Student: The target is a DUF6398 domain-containing protein from Bacteroidota: MNTEKIENQKQQILDLLRDFCSQKLDEEYFKLAERLTLKLARKRNSPLATGQPKIWAAAIIHALGTINFLFDKSFDPYLSVDDINNYFGTNKSTSGNKSRQIRDLLKLSPFDNEFSTQNIQDNDPFADFVMVDGLIVPLDTLPEQYQREVRQARAEGKDISFTTQ

The starting minibinder is: MLDKEEKEELLEEFKEEFEEFKDYFDEEEFESLVDFFEYMIKRNNNRFRIKLAFAFLRFLLREKQ

Tutor: All structures and outcomes here are computed predictions, with no binding measurements behind them.

Student: What do E28D, S32P and M40R do to the binder in the first trial?

Tutor: They are predicted to weaken binding, so the start remains our reference. Positions 28 and 32, in helix 2, lose the target's Leu135, and 32 also loses its hydrogen bond to the target's Ile136 backbone. Proline may strain the helix too. Arg40 gains a salt bridge to the target's Asp128, apparently too little to compensate.

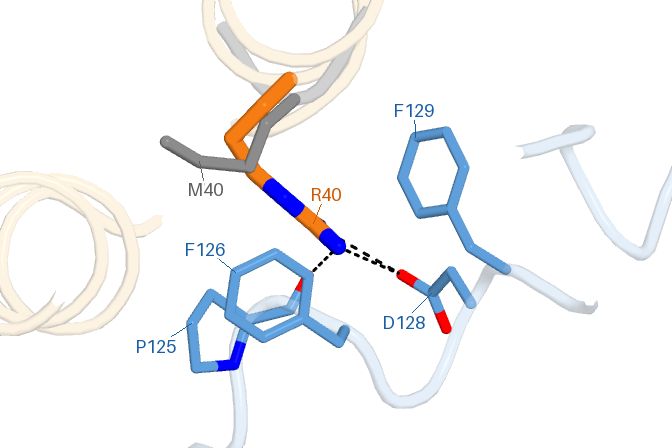
M40R near the target's Pro125 and Asp128, with the old side chain gray, the new orange and target residues blue. Only one of the repeated predictions is pictured each time, with dashes for its possible hydrogen bonds; a bond that most other predictions lack is treated as absent in the text.

Student: How about R49K, K51R and A53M, in helix 3?

Tutor: Predicted binding is about the same, so they are dropped. Lys49 pairs with the target's Asp128 and Met53 reaches its Phe126, but the hydrogen bonds to its Ser74 and Ile136 backbones disappear. Gains and losses may cancel.

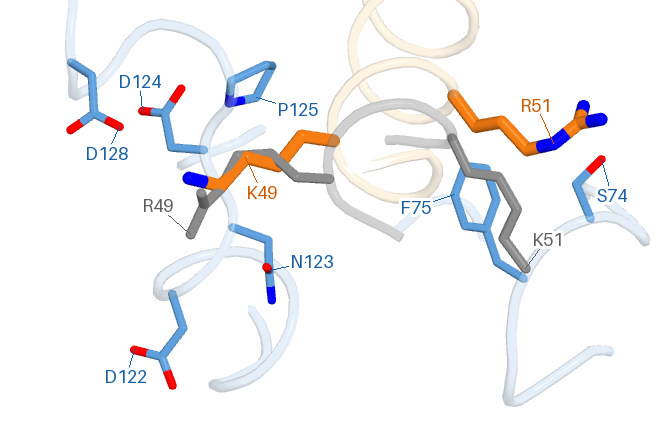
R49K and K51R near the target's Ser74, Phe75, Pro125 and Asp128.

Student: And K7R with F56Y?

Tutor: Binding is predicted to hold steady, and the reference stays. Position 7 lies off the interface in helix 1. Tyr56 meets the target's Pro110, Phe111 and Phe126 just as phenylalanine does, suggesting that the extra hydroxyl is tolerated.

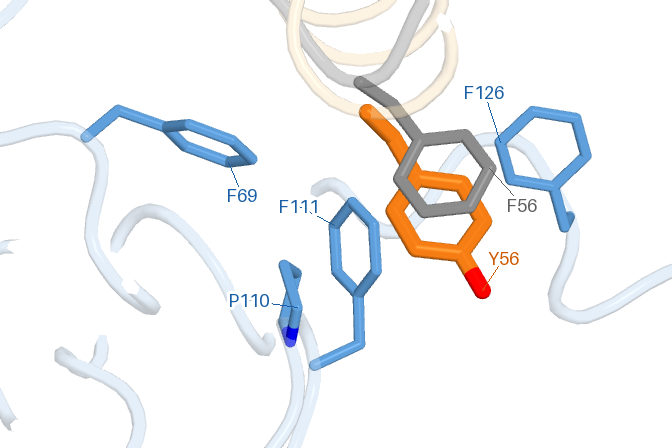
F56Y among the target's Pro110, Phe111 and Phe126.

Student: What about S32N and F59W?

Tutor: This pair is predicted to strengthen binding and becomes the reference. Asn32 keeps the backbone hydrogen bond to the target's Ile136 and now also rests against that residue. Trp59 stays on the target's Pro110, trading Thr66 for Ser109. Either larger side chain could improve the fit.

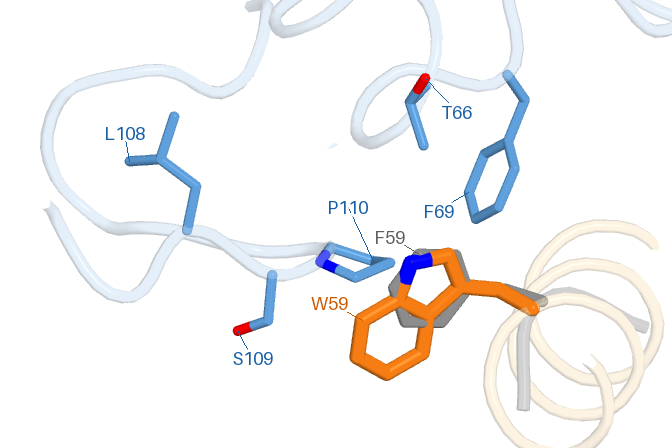
F59W near the target's Thr66, Ser109 and Pro110.

Student: Next, R49M and F56R?

Tutor: They are predicted to weaken binding greatly and are discarded. The binder shifts, and Arg56 leaves the target's Pro110, pairing with its Asp124 and Asp159 but nearing its positive Arg154. Met49 loses the target's Asp124. A charge in the hydrophobic site at 56 is the likely culprit, though it isn't tested alone.

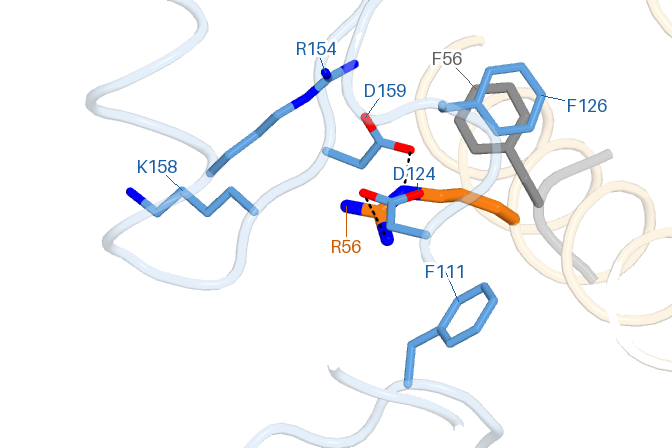
F56R near the target's Asp124, Arg154 and Asp159, with the old binder laid onto the new pose.

Student: What happens with F56L and E63K?

Tutor: Weaker binding is predicted, so neither is kept. Leu56 retains the ring's partners and adds the target's Phe69. Lys63, however, loses glutamate's salt bridges to the target's Arg100 and Arg103, so I suspect the charge reversal. The binder's Lys51 also lets go of the target's Ser74.

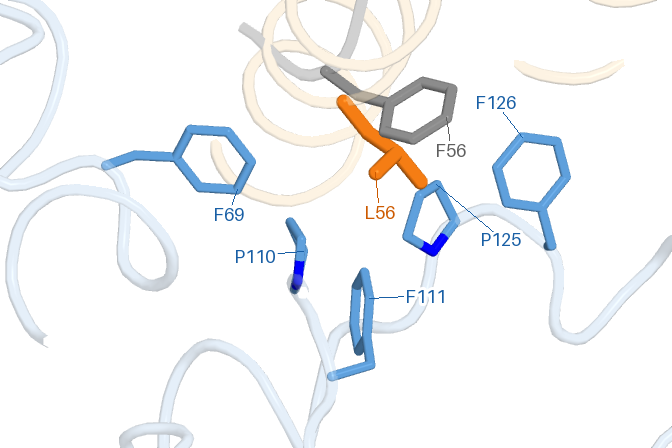
F56L among the target's Phe69, Pro110, Phe111 and Phe126.

Student: And M40L alone?

Tutor: It leaves predicted binding much as it is, and the reference stands. Leucine keeps the target's Pro125 but misses Phe129, which methionine reaches in this reference. That contact seems dispensable.

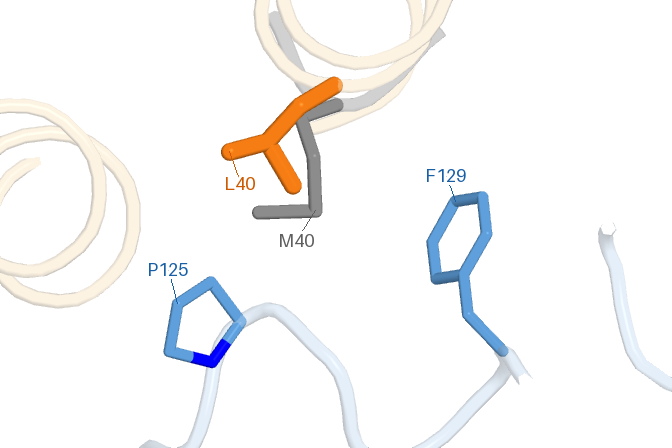
M40L beside the target's Pro125 and Phe129.

Student: What does F48Q do?

Tutor: It is predicted to strengthen binding, giving a new reference. Gln48, early in helix 3, keeps the target's Phe75 and Asn123 and gives up Asn119. An amide may suit this partly polar edge better than a ring. The binder's Arg43 also regains a salt bridge with the target's Asp140, though the contacts don't show why.

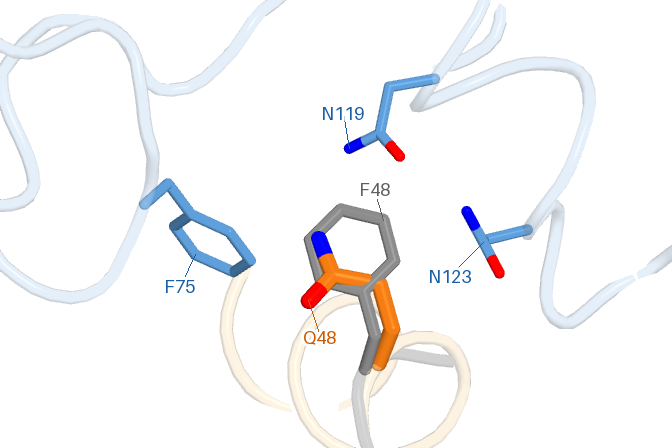
F48Q near the target's Phe75, Asn119 and Asn123.

Student: Then Y39I with Q48I?

Tutor: Together they are predicted to weaken binding, and both are dropped. Ile39 only grazes the target's Phe129 and Pro138 and lacks tyrosine's hydrogen bond to Asp140. Ile48 loses the target's Phe75. The binder's Asn32 also loses its backbone hydrogen bond, so helix 2 may sit less snugly despite added salt bridges elsewhere.

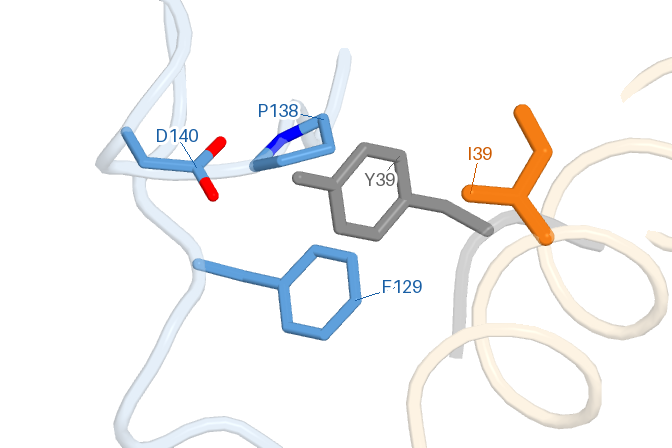
Y39I near the target's Phe129, Pro138 and Asp140.

Student: How do N32G, Q48M and F56Y fare?

Tutor: The prediction is weaker binding, so the reference is unchanged. Met48 and Tyr56 keep their positions' partners, while Gly32 loses the target's Leu135 and Ile136. That points to glycine, which has no side chain and tends to loosen helices.

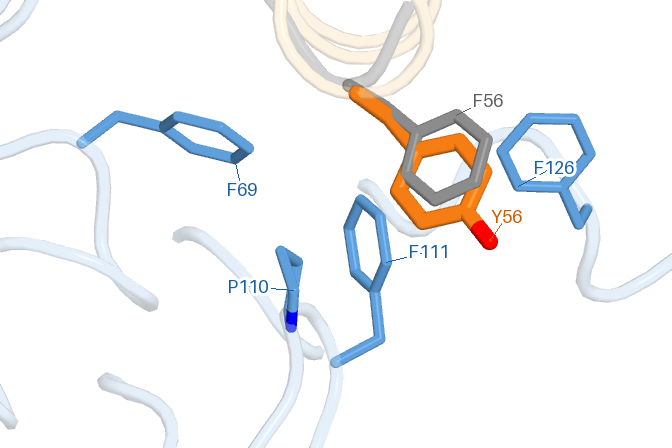
F56Y beside the target's Phe69, Pro110, Phe111 and Phe126.

Student: What about L10Y, E28R and F56Y?

Tutor: These are predicted to strengthen binding, and all carry forward. Arg28 still leans on the target's Leu135 and adds a hydrogen bond to its Asp133 backbone, which glutamate's carboxylate cannot donate. That is a plausible but unproven source of the gain, since Tyr10 has no lasting target contact and Tyr56 keeps the same partners.

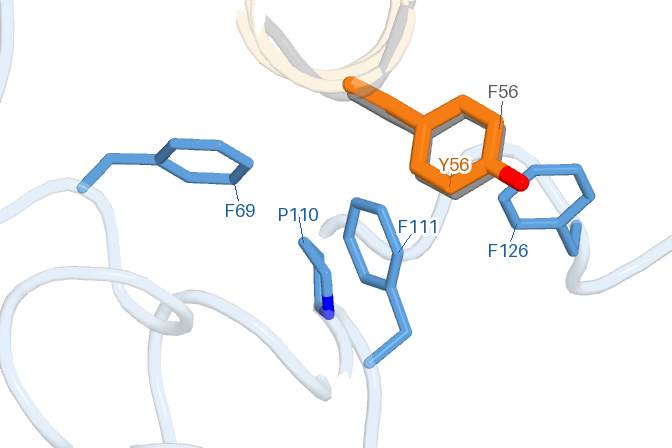
F56Y against the target's Pro110, Phe111 and Phe126.

Student: And Y39I, M40L and L57V together?

Tutor: Stronger binding is predicted, making this the reference. Ile39 now sits properly against the target's Phe129 and Pro138, though without the hydrogen bond to Asp140. Position 40 moves from the target's Phe129 to Pro125, Val57 stays off the interface, and the binder's Arg58 pairs with the target's Asp72. Given the earlier trials of Y39I and M40L, their value seems to depend on the surrounding sequence.

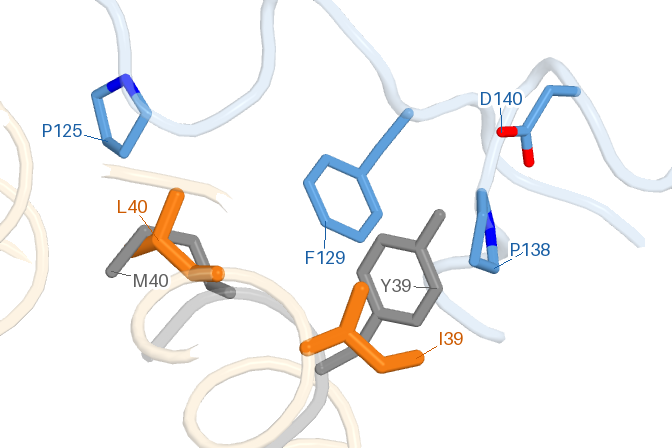
Y39I and M40L near the target's Pro125, Phe129, Pro138 and Asp140.

Student: What comes of D3P and K15I?

Tutor: Predicted binding hardly moves, and they aren't kept. Position 3, in the opening loop, and 15, in helix 1, make no lasting target contact before or after.

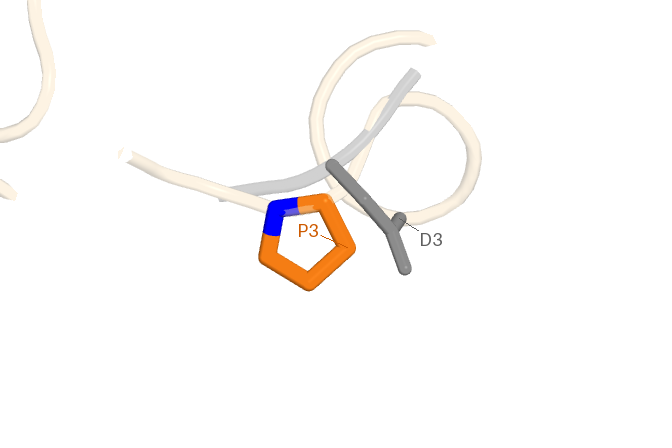
D3P, with no target residue close enough to draw.

Student: How about L33D and L40R?

Tutor: They are predicted to weaken binding sharply and are discarded. In the reference, Leu33 brushes the target's Ile136 and Leu40 rests on its Pro125. Charges here may disrupt the hydrophobic face of helix 2, but the variant's placement is too uncertain to interpret its contacts.

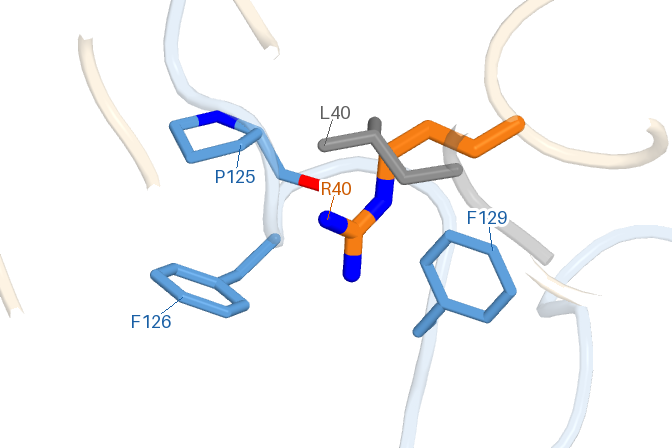
L40R near the target's Pro125, Phe126 and Phe129.

Student: And K42R with R49A?

Tutor: No clear change in binding is predicted, so the reference holds. Position 42 stays off the interface. Ala49 keeps only the target's Pro125, losing Asn123 and the hydrogen bonds to the Asp122 and Asp124 backbones. The binder's Lys51 regains its bond to the target's Ser74, perhaps compensating.

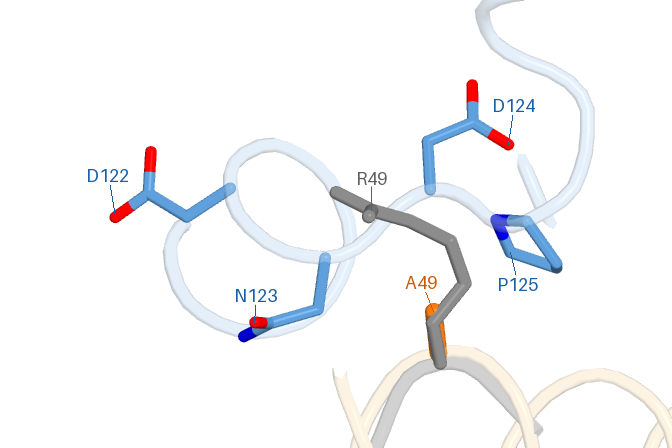
R49A beside the target's Asp122, Asn123, Asp124 and Pro125.

Student: What about K22S with R49A?

Tutor: Again, predicted binding is about level, and the reference stays. Loop position 22 has no lasting target contact either way. Ala49 sheds the same contacts without Lys51 compensating, suggesting that Arg49's hydrogen bonds contribute little.

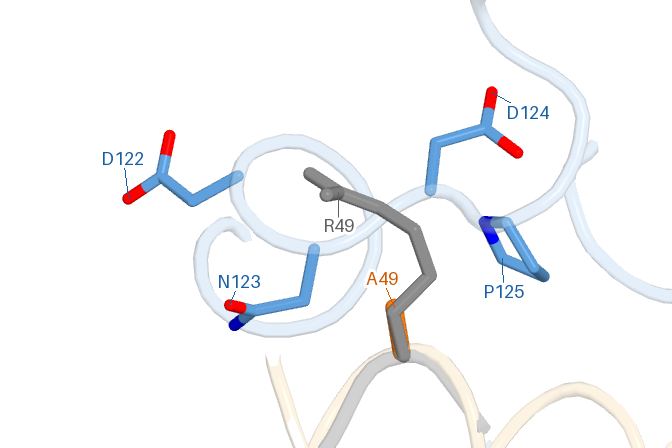
R49A near the target's stretch from Asp122 to Pro125.

Student: Which design is best overall?

Tutor: The current reference, predicted to bind far more strongly than the start, with a confidently modelled interface. It carries L10Y, E28R, S32N, Y39I, M40L, F48Q, F56Y, L57V and F59W: MLDKEEKEEYLEEFKEEFEEFKDYFDEREFENLVDFFEILIKRNNNRQRIKLAFAYVRWLLREKQ

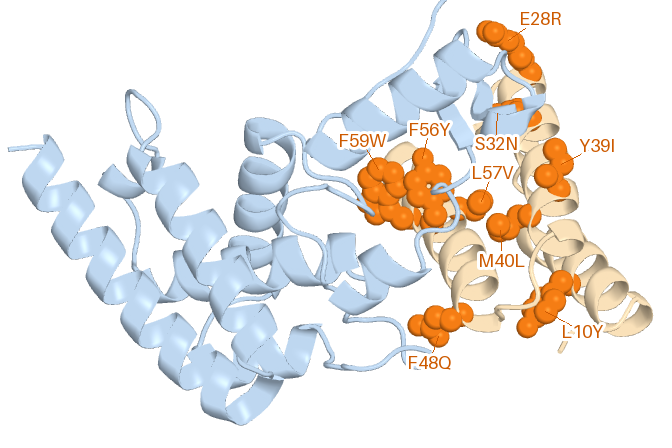
The final complex, with the target pale blue, the binder pale orange and changed side chains as orange spheres.

Student: So what does this target want from a binder?

Tutor: The predictions favor a hydrophobic face across helices 2 and 3. The binder's Phe36, Ile39 and Leu40 cover the target's patch around Pro125, Phe129 and Pro138. Its Leu52 and Ala55 meet the target's Phe69 and Phe75, while aromatics at 56 and 59 flank the target's Pro110. Positions 36, 52 and 55 are never varied, so their importance is inferred from contacts.

Around that face, they favor Arg28 and Asn32 bonding to the target's backbone, glutamine at 48, and complementary charges: the binder's Arg43, Arg58 and Glu63 opposite the target's Asp140, Asp72 and Arg100/Arg103, respectively. Position 49 is forgiving.

They argue against proline or glycine at 32, charges at 33, 40 or 56, and lysine at 63, although each of these appears only alongside other changes.